The target is peptide methionine sulfoxide reductase MsrB.

Target sequence: MTEKNKVIKSDDEWRNQLTPEQFKVTREKATEAPFSGKYYHNKDAGSYHCICCDAELFESDHKYDSGSGWPSFWQAASASIVDESTDVSHGMTRTEILCHQCGAHLGHVFPDGPKPTGLRYCVNSVSLDFKPKDKSTDSKA

Starting binder: DAERARIRALLKEAAAELRAVPEGDEEAAERVMKKYYKRLIDEFGYDYAELRPPPFEGVKKNGRYEIPVNLQ

Computed backbone of the complex, before any changes:
């Protein structure tokens, strides 16, 4: 059941596809440094895809400025594309978020977000690939 | 222990500075957060690359910045 919609690759295959930092964040659950990610300040219209498997995970319409130092979204692109897992590491209880298709670590979700959901999906830029909505309005700005 | 008490004191200091940032002054908030991230890394050995991220996150709530007081 679960494997019909999955992208499964070996660690070597992921390492060949990903930079060392991308592998460490998405496959080994590292966190990028705050304020360092290329999408933290990105306000362009478009969609944010999994860097590993290209699944659409978030949309710019749901991105907001949380002030946290990481890209933040108040909703995923669809109800089923982001999995959650309880993370009790290091004396903390947090909810890890993962790409449903390939299991890439994305970050964590918190209940301190804005309406309408009250959620903050706190996501590493390193886990994402941004695709602009309209090429005619491209990166000339 | 004494190290945890120092970390808590530093986080309380950070929270106070963040609360003092005027609503809408994103650059001031970012400067405060970067200052305290650097202090946590330098003084207590936190390291994102070693899977030891600082127990600190500033978030905007109701137009004002806060640090969750129960973050560990």
């Amino acid at each position: 059941m679960t494997e019909k919609n999955k992208v499964i690759k070996s660690d070597d295959e992921w390492r060949n596809q990903l930079t060392p930092e991308q592998f460490k964040v998405t496959r080994e659950k590292a966190t990028e440094a705050p304020f360092s990610g290329k999408y933290y300040h990105n306000k362009d219209a478009g969609s944010y895809h999994c860097i590993c498997c290209d699944a659409e995970l978030f949309e710019s319409d749901h991105k907001y400025d949380s002030g946290s130092g990481w890209p933040s979204f108040w909703q995923a692109a669809s109800a089923s594309i982001v999995d959650e897992s309880t993370d009790v590491s290091h004396g903390m209880t947090r909810t890890e978020i993962l790409c449903h298709q390939c299991g890439a670590h994305l970050g964590h979700v918190f209940p301190d977000g804005p309406k309408p959901t009250g959620l903050r999906y706190c996501v590493n830029s390193v886990s994402l690939d941004f695709k602009p909505k309209d090429k005619s309005t491209d990166s000339k700005a | 222990d004494a190290e945890r008490a120092r970390i808590r004191a530093l986080l309380k200091e950070a929270a106070a500075e963040l609360r003092a940032v005027p609503e809408g002054d994103e650059e001031a908030a970012e400067r405060v957060m970067k200052k305290y991230y650097k202090r946590l890394i330098d003084e207590f050995g936190y390291d994102y690359a070693e899977l030891r991220p600082p127990p600190f996150e500033g978030v905007k709530k109701n137009g004002r910045y806060e640090i969750p007081v129960n973050l560990q």

Nothing here is measured in a lab: every structure and every outcome is a computer prediction.

Trial 1 swaps the binder's Glu30 to Tyr, and predicted binding is weaker. Glu30, in the second helix, rests against the target's Phe35. An aromatic ring might seem a natural partner for phenylalanine, but the variant has no reliable placement on the target, so its contacts cannot be read.

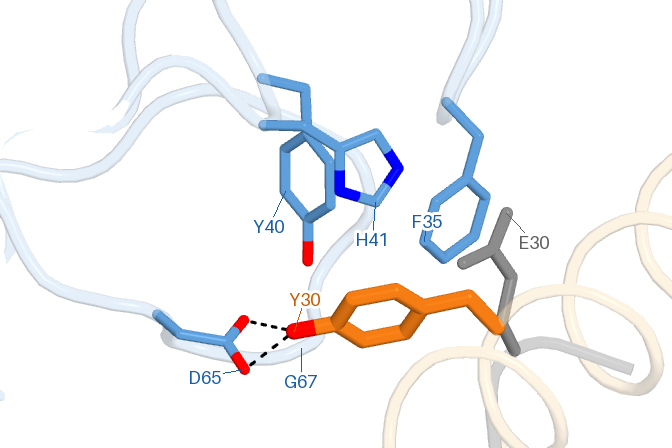
Glu30 to Tyr near the target's Phe35, Tyr40 and His41, with the old side chain gray, the new one orange and target residues blue. The close-ups each come from a single predicted structure, whose polar contacts are dashed; the text counts only contacts that most of the models share.

Trial 2 changes Glu30 to Asp, which gives weaker predicted binding and another uncertain placement. Aspartate keeps the charge but is one carbon shorter, so charge alone seems insufficient beside the target's Phe35.

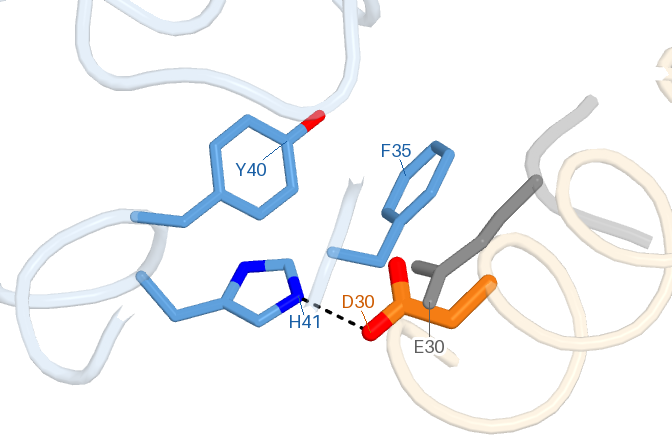
Glu30 to Asp, with the target's Phe35, Tyr40 and His41.

In trial 3, Glu30 to Leu, predicted binding is weaker. Leucine could in principle cover the target's Phe35, but it lacks a polar tip, and no dependable complex emerges.

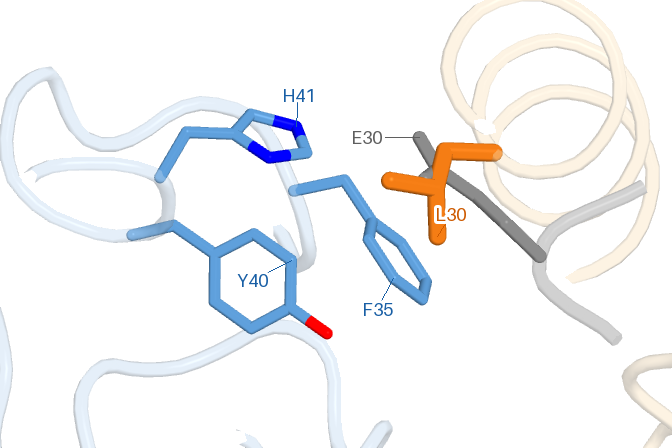
Glu30 to Leu beside the target's Phe35, Tyr40 and His41.

Trial 4 takes Tyr37 to Gly, and predicted binding weakens. Tyr37, also in the second helix, lies against the target's Pro34 and Phe35. Glycine removes that ring and tends to loosen helices, either of which could explain why the binder finds no clear position.

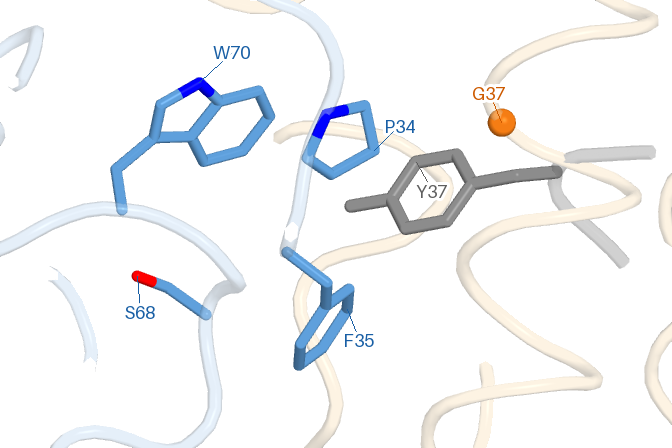
Tyr37 to Gly, with the target's Pro34, Phe35, Ser68 and Trp70.

With Glu30 to Phe in trial 5, predicted binding is weaker, and the placement is again unreliable. Since aromatic, aliphatic and shorter acidic replacements all lose ground, the position probably needs glutamate's reach and polar end together.

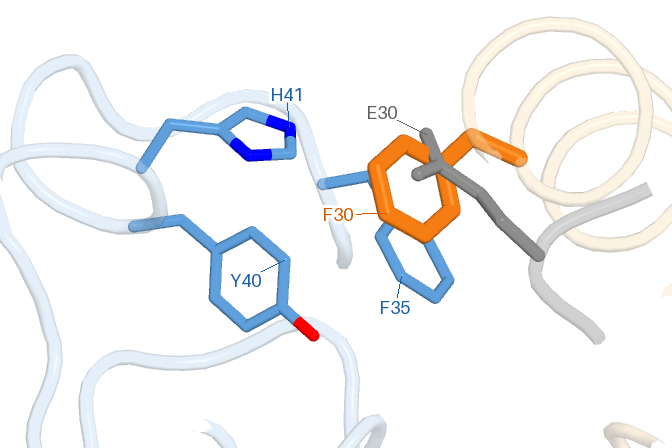
Glu30 to Phe near the target's Phe35, Tyr40 and His41.

Trial 6 swaps Val59 to Ile, and predicted binding is much stronger. Valine, in the binder's first strand, only grazes the target's Ser66, Asp112 and Arg120. Isoleucine keeps the branched shape that suits a strand, and its extra carbon plausibly closes a gap, since it settles against Asp112 and Arg120.

Elsewhere, the binder's Ala49 backbone gains a hydrogen bond to the target's Lys24, and its Pro53 meets the target's His90, while several contacts with the target's Gly67 and Ser68 disappear. This design becomes the running best.

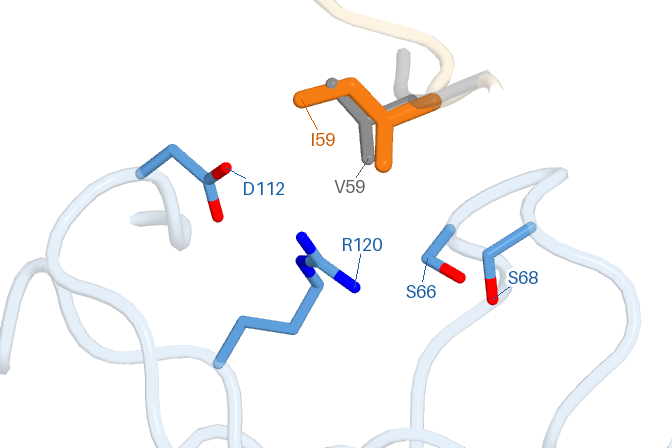
Val59 to Ile, with the target's Ser66, Ser68, Asp112 and Arg120.

Trial 7 changes Asp47 to Glu, leaving predicted binding much weaker. This binder loop residue has no consistent contact with the target beforehand, and the variant cannot be placed with confidence. The contacts do not explain the drop.

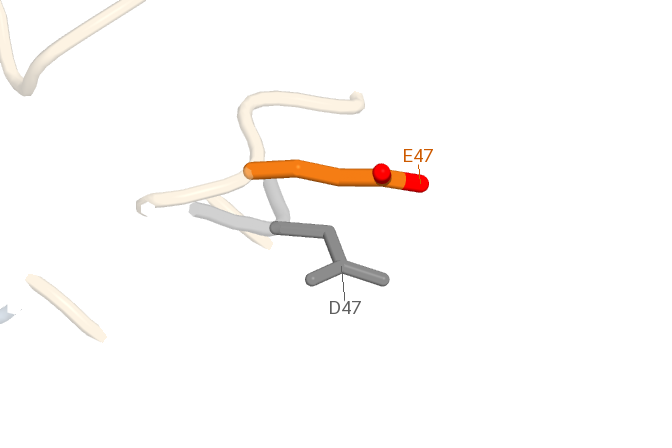
Asp47 to Glu, with no target residue near enough to draw.

Trial 8 combines Asp47 to Glu with Arg52 to Ser, and predicted binding is stronger. The binder shifts on the target. Arg52 only brushed the target's His90, whereas the small Ser52 tucks against the target's Trp70 and hydrogen bonds through its backbone to Arg94. Glu47 now lightly touches His90.

In the binder's second helix, Glu30 gains a hydrogen bond to the target's His41, and Tyr37 gains one to the target's Ser68 backbone. The recent contacts of Ala49 and Pro53 are lost, as is that of the binder's Leu51 with the target's Ala30. Because Glu47 alone was harmful, Ser52 probably drives the gain, though it is not tested by itself. Both swaps join the running best.

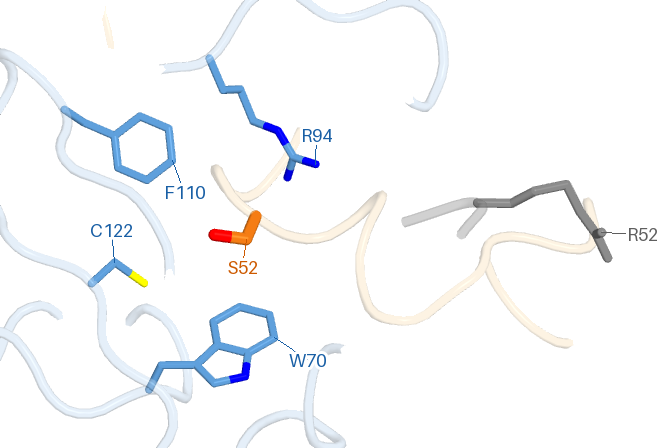
Arg52 to Ser, with the old binder laid onto the new pose, near the target's Trp70, Arg94, Phe110 and Cys122.

Trial 9, Glu57 to Gln, makes predicted binding much stronger. This loop glutamate formed a salt bridge with the target's Arg120 in the starting design, but has no steady partner in the running best. Glutamine hydrogen bonds to the backbone of the target's Ser66 and Gly67. Its neutral amide can donate hydrogen bonds as well as accept them, which likely suits exposed backbone better than a carboxylate does. The swap is kept.

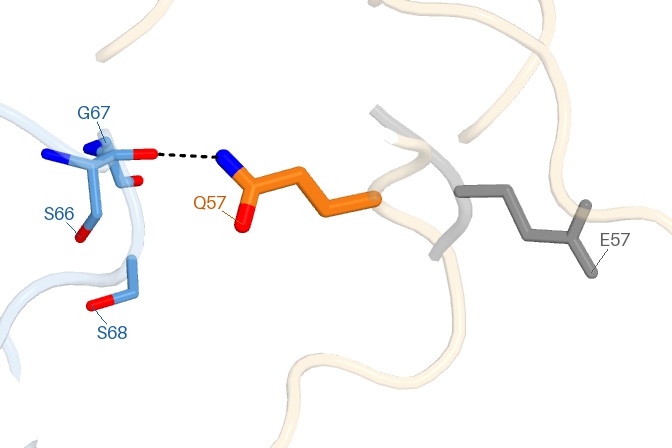
Glu57 to Gln beside the target's Ser66, Gly67 and Ser68.

In trial 10, Pro53 to Ala, predicted binding is far weaker. Both residues touch the target's Phe110, but the surrounding binder loop rearranges. Ser52 trades its backbone hydrogen bond to the target's Arg94 for one to Arg120, Pro54 moves from the target's Ser68 to Phe110, and Ala49 leaves the target's His90. Proline's rigid ring may be what holds this loop in shape.

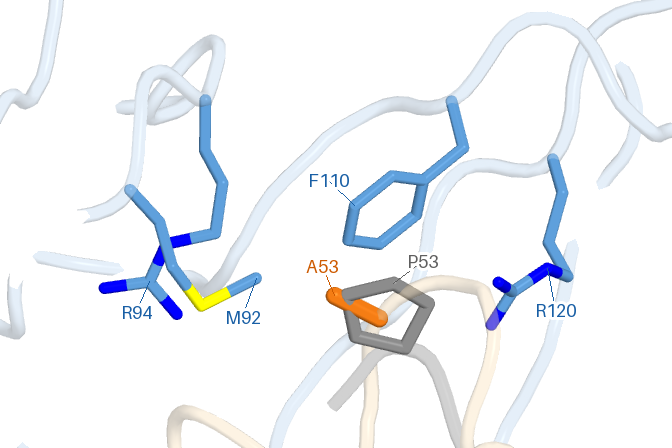
Pro53 to Ala, with the target's Met92, Arg94, Phe110 and Arg120.

Trial 11 swaps Ser52 to Trp, and predicted binding becomes much weaker. The large ring still touches the target's Trp70 and also reaches Phe110 and Cys122. However, the backbone hydrogen bond to the target's Arg94 is gone, along with both bonds from the binder's Gln57. The bulk probably displaces the loop, costing more than the added packing returns.

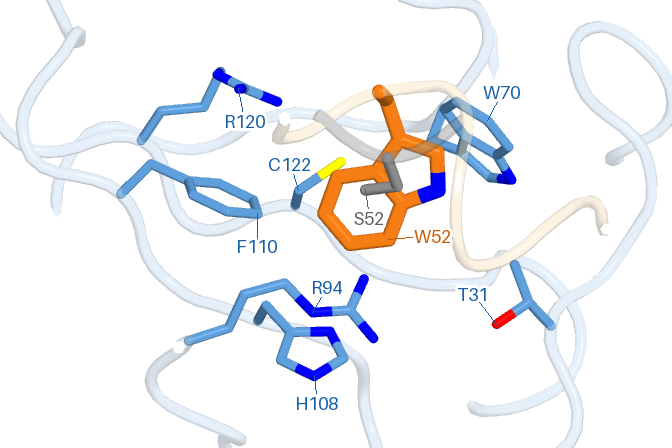
Ser52 to Trp among the target's Trp70, Arg94, Phe110 and Cys122.

Predicted binding is much weaker in trial 12, Pro53 to Phe. The new ring lies against the target's Met92 and Arg94 instead of Phe110. The binder's Pro54 again slides from the target's Ser68 to Phe110, and its Gln57 abandons the target's Ser66 and Gly67 for Arg120. A new backbone bond between the binder's Gly58 and the target's Ser68 does not compensate. That small and large replacements both disturb the loop supports a shaping role for proline.

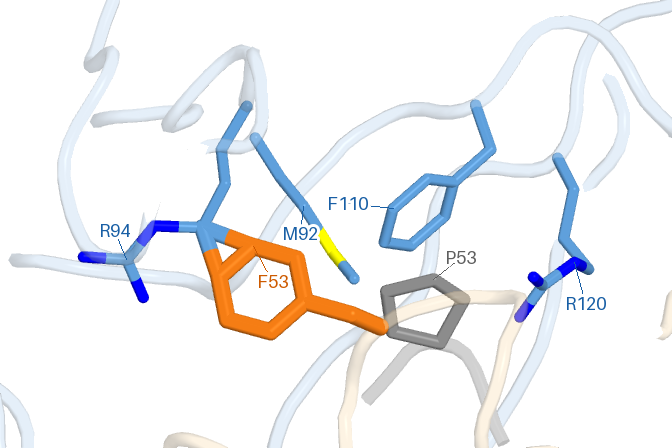
Pro53 to Phe, with the target's Met92, Arg94, Phe110 and Arg120.

Trial 13 changes Ser52 to Ala, and predicted binding is far weaker. Alanine still touches the target's Trp70, but the backbone bond to Arg94 disappears, as does the bond from the binder's Gln57 to the target's Ser66. New contacts, including a salt bridge from the binder's Glu26 to the target's Lys43, do not make up the difference. Small size is evidently not enough, and serine's hydroxyl may help position the loop backbone.

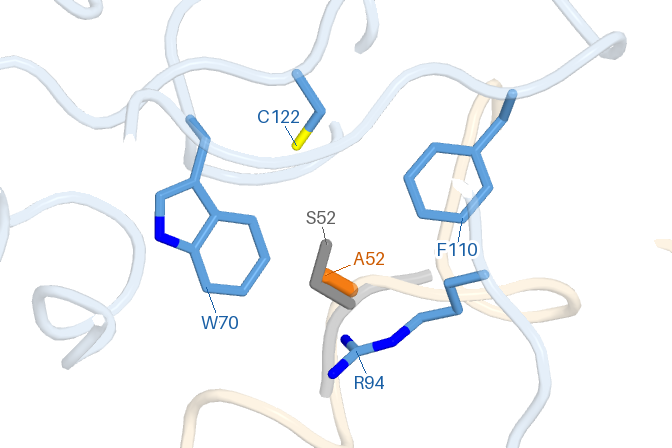
Ser52 to Ala near the target's Trp70, Arg94, Phe110 and Cys122.

Trial 14 takes the binder's Tyr65 to Leu, with weaker predicted binding as the result. This tyrosine, in the second strand, only skims the target's Ser66 and Gly67, and leucine makes no lasting contact. The binder's Gln57 also loses its bond to Gly67, suggesting that Tyr65 supports it indirectly.

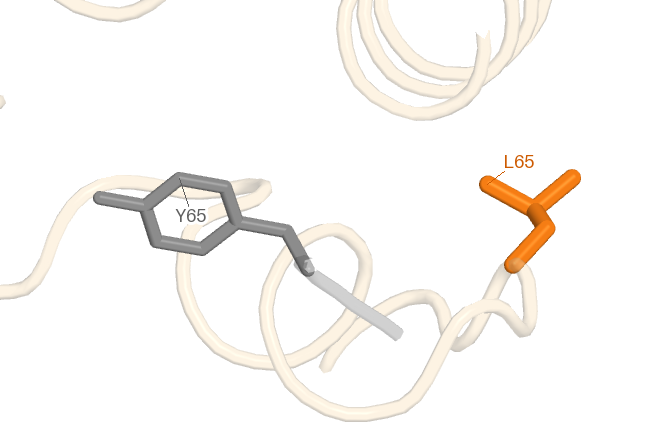
Tyr65 to Leu, with the old binder laid onto the new pose and no target residue near enough to draw.

In trial 15, Tyr48 to Ser makes predicted binding much weaker. This loop tyrosine spans the target's Thr31, Glu32, Ala33 and Pro34, while serine reaches only Thr31. Other contacts reshuffle, and the binder's Glu47 loses a hydrogen bond to the target's His90. The broad ring likely anchors the loop in a way a hydroxyl alone cannot.

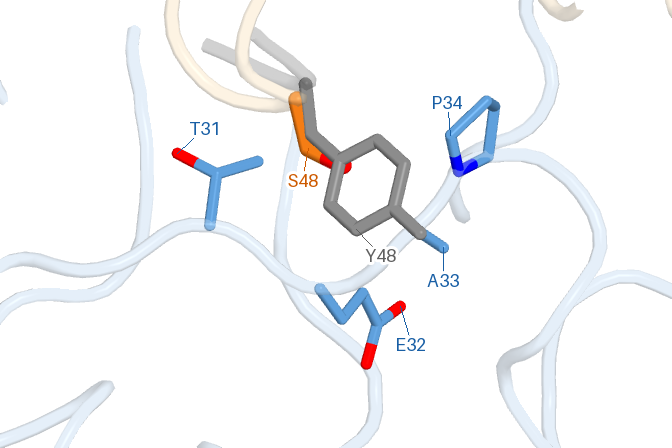
Tyr48 to Ser along the target's Thr31, Glu32, Ala33 and Pro34.

Trial 16 swaps the binder's Tyr65 to Trp, and predicted binding is much weaker. Tryptophan presses against the target's Gly67, where tyrosine made only light contact. The contacts do not explain the loss, but closer packing here is no guarantee of a gain.

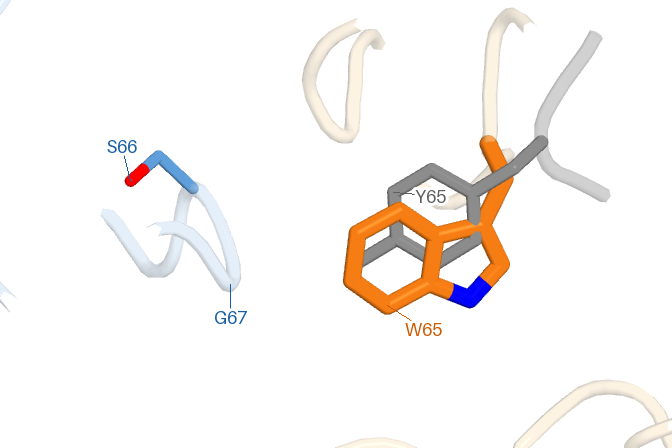
Tyr65 to Trp beside the target's Ser66 and Gly67.

The overall best is the design from trial 9, carrying Asp47 to Glu, Arg52 to Ser, Glu57 to Gln and Val59 to Ile. Its predicted binding is much stronger than that of the starting binder, and its interface is modelled with confidence.

Final binder: DAERARIRALLKEAAAELRAVPEGDEEAAERVMKKYYKRLIDEFGYEYAELSPPPFQGIKKNGRYEIPVNLQ

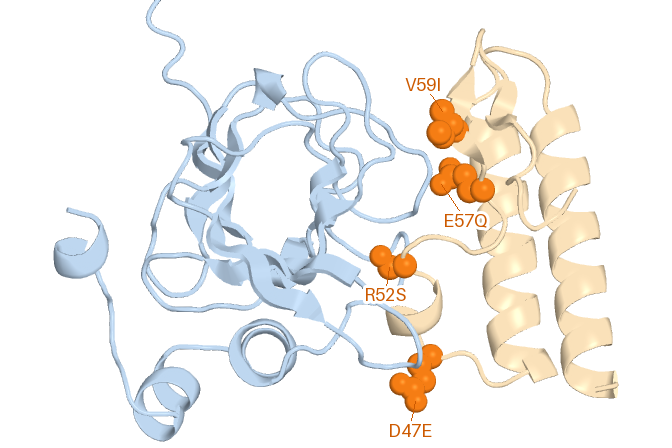
The final complex, with the target pale blue, the binder pale orange and the side chains that differ from the start as orange spheres.

The predictions favor a binder that covers the target's stretch from Thr31 to Phe35. The binder's Glu30, Met33, Lys34 and Tyr37 gather around Phe35, and its Tyr48 lies along the residues just before it. Positions 37 and 48 do better with tyrosine than with a small residue, and position 30 does best with glutamate, which also reaches the target's His41.

In the binder's loop, the predictions favor a small polar serine at 52 against the target's Trp70, a rigid proline at 53 against the target's Phe110, and a neutral amide at 57 for the backbone of the target's Ser66 and Gly67. In the strands, they prefer tyrosine at 65 and isoleucine at 59, although the latter's packing is not among the final design's main contacts.

The changes they disfavor are Glu47 without Ser52, extra bulk at binder positions 52, 53 or 65, and alanine at 52 or 53. Above all, new contacts tend not to help when they cost the loop its hydrogen bonds to the target's Ser66, Gly67 and Arg94.